# Redesigning a minibinder against a hemerythrin-like protein

The target, a hemerythrin-like domain-containing protein from unclassified Acidobacteriota: MQAIVVERVMHDHVEMHARLSDWEAALGLLASPAFAESQRGLQQLWKLVPFFEKEVARHFREEENDLFPLIEAEHAASHPALTRFAGEHAEFNRQWQAYKRELLYCDAVGETHRVLELGRAIVQLLRQHMSREEAELLPLVVKS

The starting 74-residue binder: MSLKERIREAIENQDMEELLEILEEAAKQGEKKLQWLANLAYNAFWYQKEMGYEAAKEFVEEVLEFIENLLEEL

Backbone model:
């Protein structure tokens, strides 16, 4: 039962890493001075929106509802760390909404700098977040 | 029918194929603002298709209101 939760979280992280690579590539296309590449990048960025809006939100809810309580039940001293990880979920949501607003008004050949800036920041935020969860939280479940 | 009127009709009918045709025609005519608005409408309906109506409703309504406000200025 506990191994199933860890396995599901890791499976989600693998998928999220793949989608982050797609996102970074699409941001690279958007940054191109060539119209055809920039337009393709914009379309790819929009194709990624449902994943980060829906599947990442589901993943964070599963962590907060399933993973974090399992860790806290066995490791009560982990409560401050779990609070910080939940805070990182909230920070992603804030940055995601800001990014989505900028993407809404983005023109492929116009002003793209806000989308590029916010998108690249979120990619790094999520990569670092998953790395910290894998290093600091998941071993606590496996060792129990 | 003008590109502006075509955009409004395509939005009313949720006609994604027509929005792509409008986008291409606006590009040929150098109508960059209309090209942009047709693209936004297409993306909003694509998002609605992928996320489902209820999940996308608030976002789609916001985008479509933004488009109409800009169309009025043109």

The binder's helices 3 and 4 lie against two helical stretches of the target, one carrying Trp46, Lys47 and Pro50, the other Lys100, Leu104 and Tyr105, followed by a loop at Cys106 and Asp107. All structures and binding effects here are model predictions, and experiments might show otherwise. Each replacement is made in the binder, on the running best.

## Leu40→Lys + Trp46→Glu + Glu50→Asp

On helix 3, Leu40 grazes target Leu104, the binder's Trp46 meets target Lys47 and Pro50, and Glu50 touches that proline too. With these replacements, affinity is predicted to decrease. No reliable pose emerges, perhaps because charges displace hydrophobic surface.

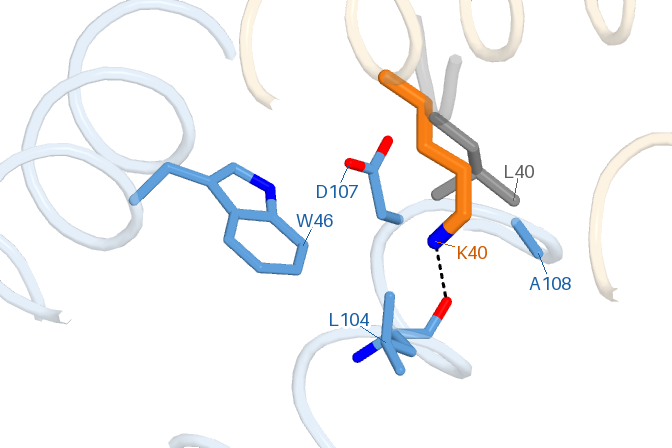
Leu40→Lys, with the old side chain gray, the new one orange, and target Trp46, Leu104, Asp107 and Ala108 blue. These views use one predicted model apiece and draw its polar contacts as dashes; only those that persist from model to model count as bonds in the text.

## Gln48→Glu

Gln48, on helix 3, has no stable target contact. This variant is computed to bind better and becomes the running best. Glu48 makes no stable contact either, but the pose shifts: binder Asn39 hydrogen-bonds to target Gln39, and binder Asn43 to target Gln39 and Gln43, while binder Trp36 loses its bond to the target's Cys106 backbone. The benefit seems indirect.

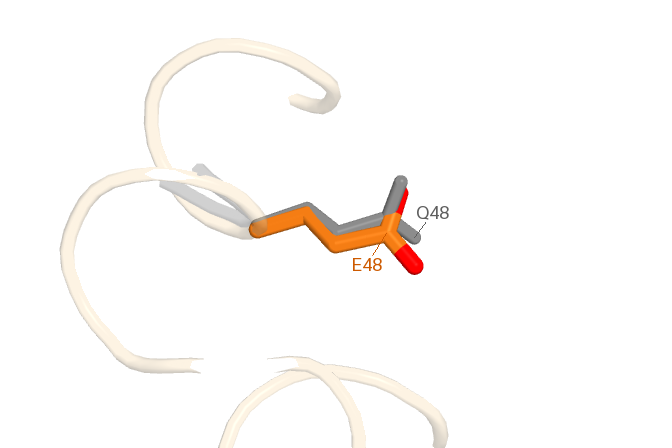
Gln48→Glu, with the old binder overlaid on the new pose and no target residue close enough to draw.

## Ala44→Val

Ala44, on helix 3, brushes target Trp46. The short version is worse predicted binding. Valine finds no lasting contact, and the binder moves, losing its Asn43 hydrogen bonds. A β-branched residue may fit this helical position poorly.

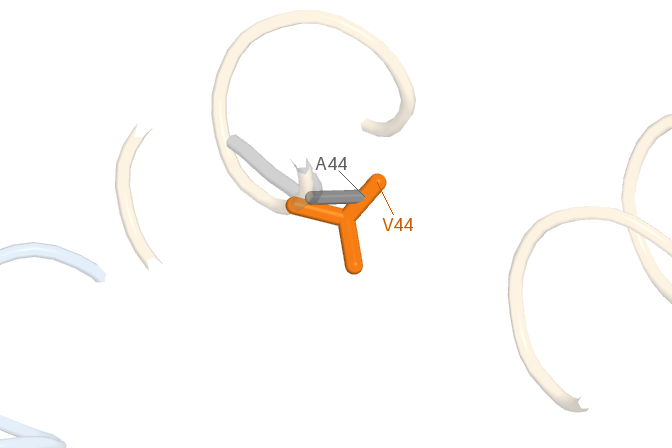
Ala44→Val, with the old binder overlaid on the new pose and no target residue near enough to show.

## Leu40→Tyr

Leu40 now rests against target Trp46. Swapped into the running best, tyrosine severely impairs predicted binding. The pose becomes uncertain, suggesting that the ring is too bulky here.

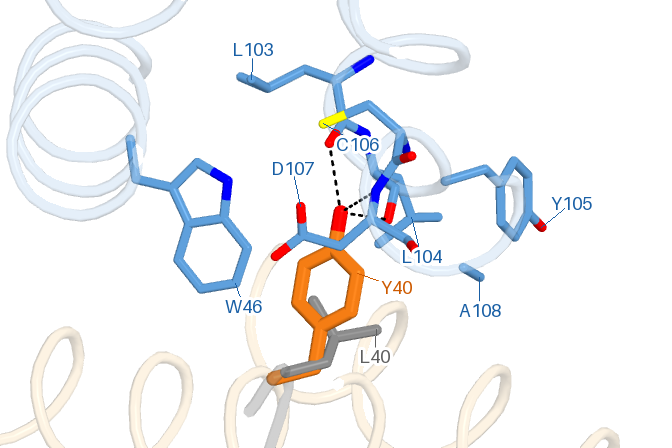
Leu40→Tyr beside target Trp46 and the stretch from Leu103 to Ala108.

## Phe59→Met

Phe59, on helix 4, contacts target Trp46. With methionine in place, the binder is expected to bind far better, and this becomes the running best. Met59 reaches target Trp46, Val49 and Leu104, while binder Leu40 and Asn43 leave that tryptophan. A flexible chain probably fits between the two target helices better than a rigid ring.

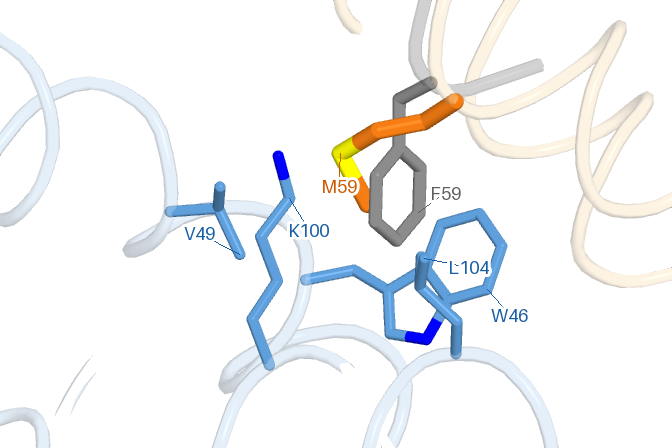
Phe59→Met with target Trp46, Val49, Lys100 and Leu104.

## Leu40→Tyr with Met59 present

Leu40 now lies against target Tyr105. With tyrosine here, affinity is expected to fall sharply. Tyr40 touches target Trp46, Leu104, Asp107 and Ala108 and hydrogen-bonds to the Leu104 backbone, but binder Trp36 loses its bond to the target's Tyr105 backbone. The extra contacts apparently do not pay for disturbing a neighbor.

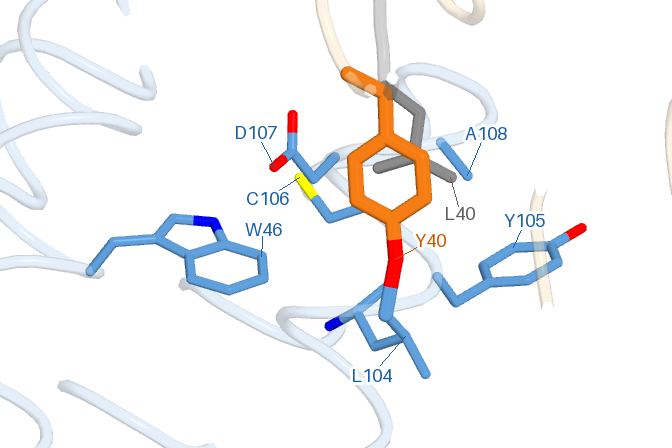
Leu40→Tyr among target Trp46, Leu104, Tyr105 and Asp107.

## Leu20→Lys + Asn43→Met + Leu70→Glu

Asn43 hydrogen-bonds to target Gln39 and Gln43, whereas Leu20 (helix 2) and Leu70 (helix 4) make no stable target contact. This variant is modelled as binding better, and all three replacements carry forward. Met43 nestles against target Leu42, Gln43 and Trp46; Lys20 and Glu70 remain uninvolved. Hydrophobic burial at 43 is a plausible reason, though the replacements are not tested separately.

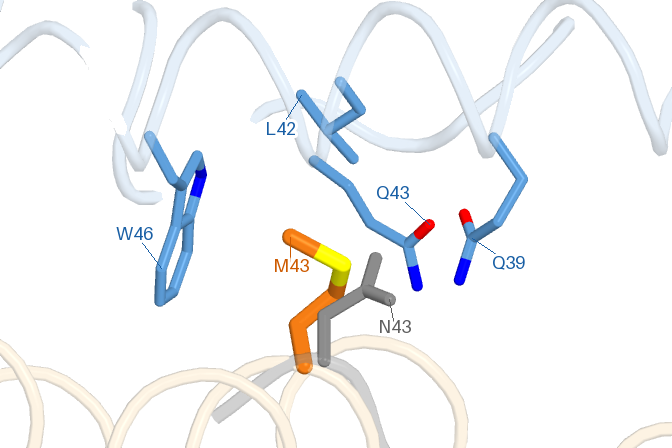
Asn43→Met with target Gln39, Leu42, Gln43 and Trp46.

## Glu62→Arg

Glu62, on helix 4, touches target Leu104 and hydrogen-bonds to Tyr105. The upshot is little change in predicted binding, so glutamate stays. Arginine keeps the Leu104 contact, forgoes the bond and approaches the like-charged target Lys100. Neither the bond nor the charge's sign appears critical.

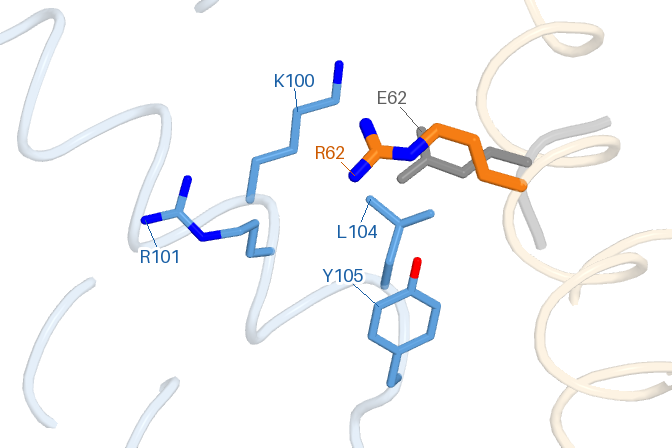
Glu62→Arg near target Lys100, Arg101, Leu104 and Tyr105.

## Trp36→Ile

Trp36, on helix 3, lies against target Tyr105 and Asp107 and hydrogen-bonds to the Tyr105 backbone. Introducing isoleucine greatly weakens modelled binding. Only the Asp107 contact remains at this position, and the pose shifts. The indole's broad face and NH donor probably anchor this end of the helix.

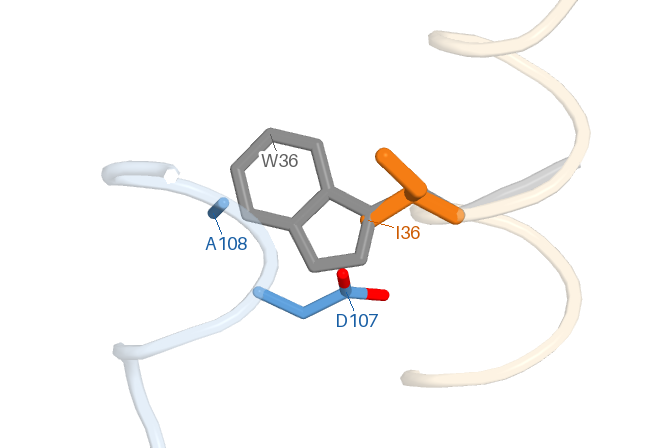
Trp36→Ile near target Asp107 and Ala108, with the old binder overlaid on the new pose.

## Glu62→Leu

Leucine replaces the glutamate that meets target Leu104 and Tyr105. This binder is expected to bind far worse. Leu62 holds no stable contact, and the binder changes position. Since arginine is tolerated, the position may need length and a polar tip.

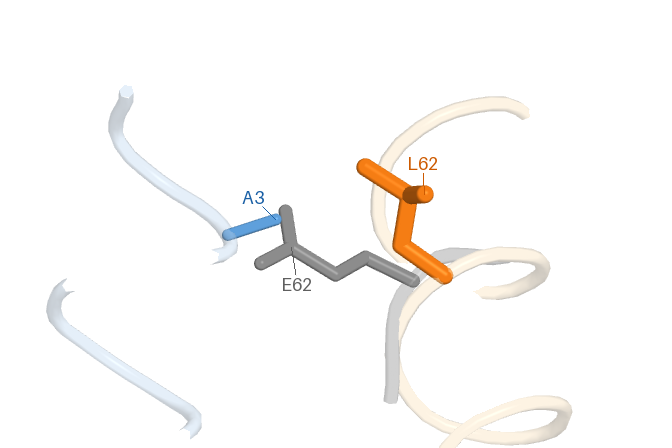
Glu62→Leu near target Ala3, with the old binder overlaid on the new pose.

## Tyr47→Lys

Tyr47, on helix 3, leans on target Trp46 and hydrogen-bonds to its backbone. With lysine, affinity is predicted to drop steeply. The contact survives without the bond, while binder Met43 loses target Trp46 and binder Trp36 loses target Tyr105. The ring and hydroxyl may together hold the helix in register.

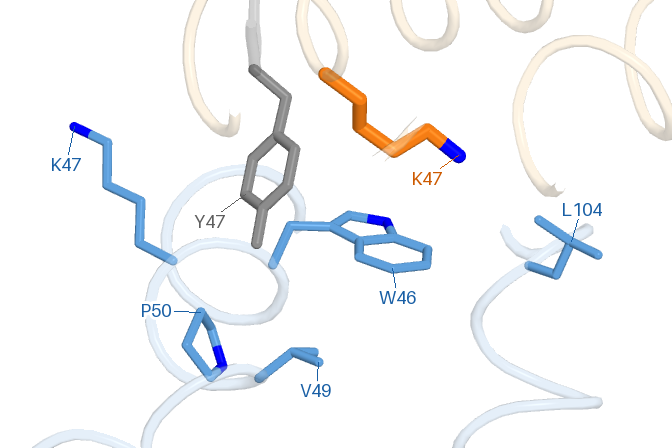
Tyr47→Lys with target Trp46, Lys47, Val49, Pro50 and Leu104.

## Tyr47→Ile + Val63→Ile + Phe66→Trp

Tyr47 engages target Trp46; on helix 4, Val63 touches target Trp46 and Leu104, and Phe66 meets target Tyr105. This variant is computed to bind far worse. All three new side chains find hydrophobic partners, yet the pose shifts and the backbone hydrogen bonds from binder positions 36 and 47 disappear. The lost hydroxyl or crowding on helix 4 could be responsible.

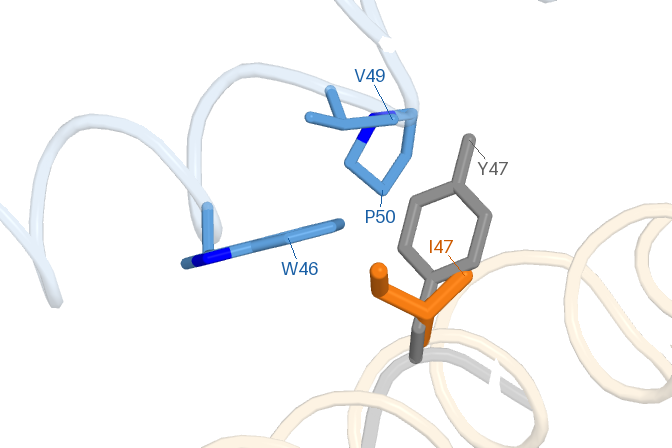
Tyr47→Ile with target Trp46, Val49 and Pro50, the old binder overlaid on the new pose.

## Phe66→Met

Phe66 sits against target Tyr105. In brief, the methionine variant is predicted to bind worse. Met66 still reaches that tyrosine, but binder Leu40 no longer packs against it and Glu62 loses its hydrogen bond to it. A flat ring may organize this corner better.

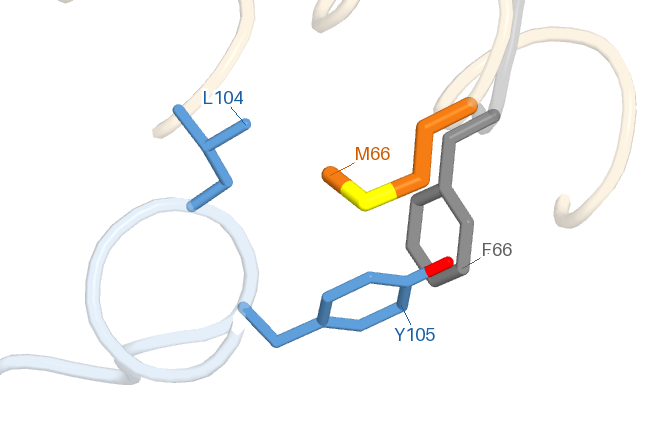
Phe66→Met beside target Leu104 and Tyr105.

## Met43→Lys + Glu62→Gln + Val63→Ala

Met43 covers target Leu42, Gln43 and Trp46, Glu62 meets target Leu104 and Tyr105, and Val63 touches target Trp46 and Leu104. Together, these replacements badly impair predicted binding. Lys43 hydrogen-bonds to the target's Cys106 backbone instead, while Gln62 and Ala63 only skim the surface. Lost hydrophobic packing is the likely cost, though no single replacement can be blamed.

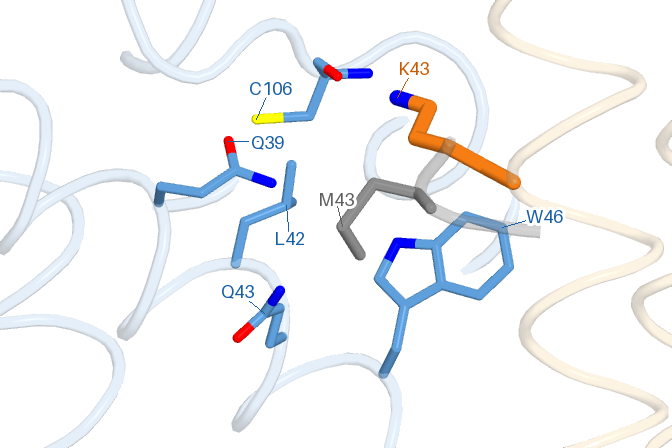
Met43→Lys with target Gln39, Leu42, Gln43, Trp46 and Cys106.

## Met43→Ser

This time only Met43, against target Leu42, Gln43 and Trp46, is replaced. With serine, the binder is expected to bind much worse. Only the Trp46 contact remains at this position, and the pose shifts, taking binder Trp36 and Leu40 off target Tyr105. Serine seems too small to fill the space.

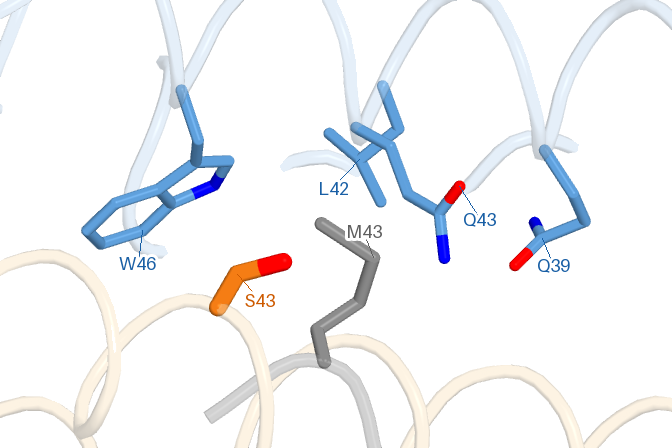
Met43→Ser with target Gln39, Leu42, Gln43 and Trp46.

## Glu62→Lys

Lysine replaces Glu62 beside target Leu104 and Tyr105. Affinity is expected to stay put, and glutamate is retained. Like arginine, lysine keeps the Leu104 contact without the hydrogen bond, again suggesting that a long side chain of either charge will do.

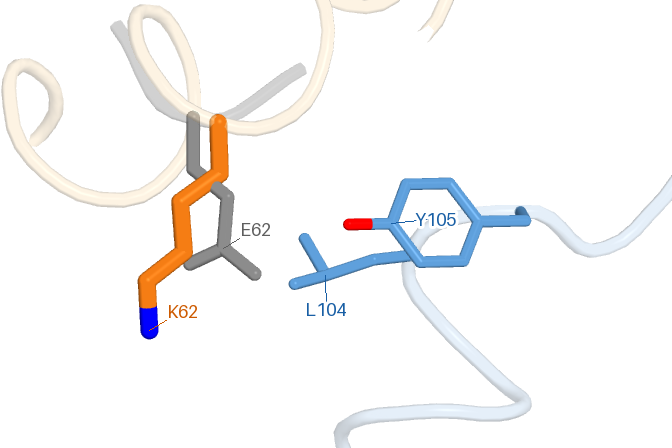
Glu62→Lys beside target Leu104 and Tyr105.

## Glu50→Asp + Met51→Gly + Phe66→Ile

Glu50 forms a salt bridge with target Lys47, which Met51 also touches, and Phe66 meets target Tyr105. Modelled binding is worse for this variant. Asp50 scarcely reaches the lysine, Gly51 loses it, and Ile66 keeps the tyrosine while binder Leu40 and Glu62 let go. Shorter reach and the missing ring may both contribute.

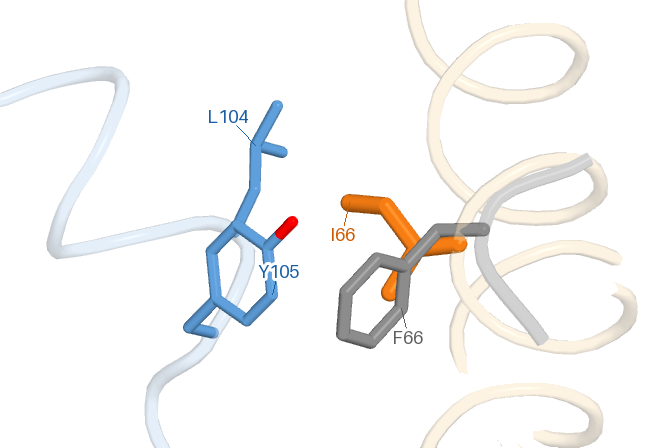
Phe66→Ile beside target Leu104 and Tyr105.

## Tyr42→Phe + Met43→Ala + Met51→Arg

On helix 3, Tyr42 grazes target Gln39 and Gln43, Met43 covers target Leu42, Gln43 and Trp46, and Met51 touches target Lys47. The short version is far worse predicted binding. No trustworthy pose is found. Shrinking residue 43 is a suspect, given the serine variant, and arginine might also repel target Lys47.

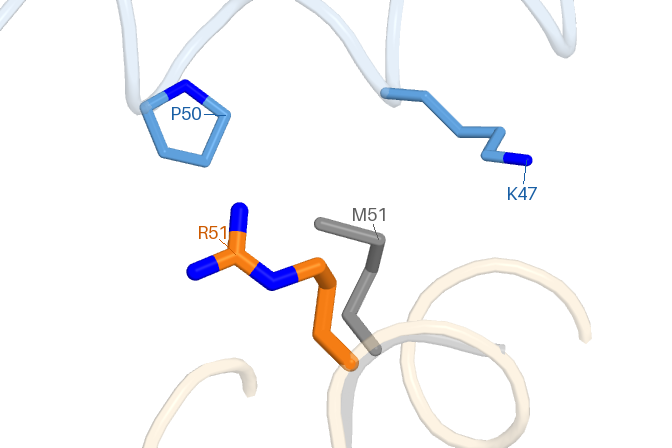
Met51→Arg near target Lys47 and Pro50, with the variant overlaid on the earlier design's pose.

## Tyr47→Met

Tyr47 contacts both the side chain and backbone of target Trp46. Swapping in methionine greatly reduces predicted binding. The packing persists, but the hydrogen bond goes, the pose shifts, and binder Trp36 loses its bond to target Tyr105. Hydrophobicity alone seems insufficient here.

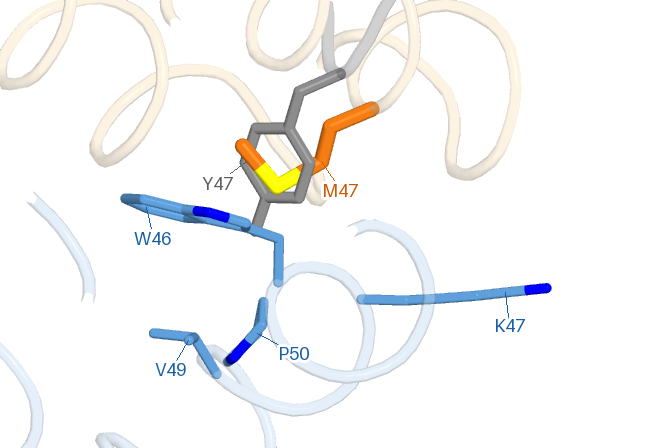
Tyr47→Met with target Trp46, Lys47, Val49 and Pro50.

## The final design

The overall best carries Leu20→Lys + Asn43→Met + Gln48→Glu + Phe59→Met + Leu70→Glu. It has a confidently modelled interface and is predicted to bind far better than the start.

Its sequence: MSLKERIREAIENQDMEELKEILEEAAKQGEKKLQWLANLAYMAFWYEKEMGYEAAKEMVEEVLEFIENELEEL

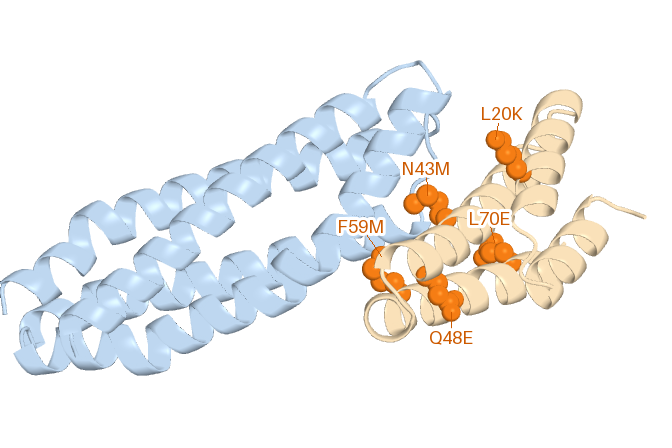
The final complex, target pale blue and binder pale orange, with side chains that differ from the start as orange spheres.

## What this target wants

The predictions favor surrounding target Trp46 and its neighbors Leu42, Val49 and Leu104 with hydrophobic side chains: flexible methionines at binder positions 43 and 59, with Val63 alongside. They favor binder Trp36 and Tyr47 as aromatic anchors that hydrogen-bond to the target backbone, and binder Leu40 and Phe66 against target Tyr105. At the rim, binder position 62 accepts a long side chain of either charge, Glu50 pairs with target Lys47, and Glu48 helps without direct contact.

They disfavor tyrosine at binder position 40, valine at 44, small residues at 43, leucine at 62, and giving up the rings at 36, 47 or 66. Extra contacts are no guarantee of better predicted binding when they disturb the anchors already in place.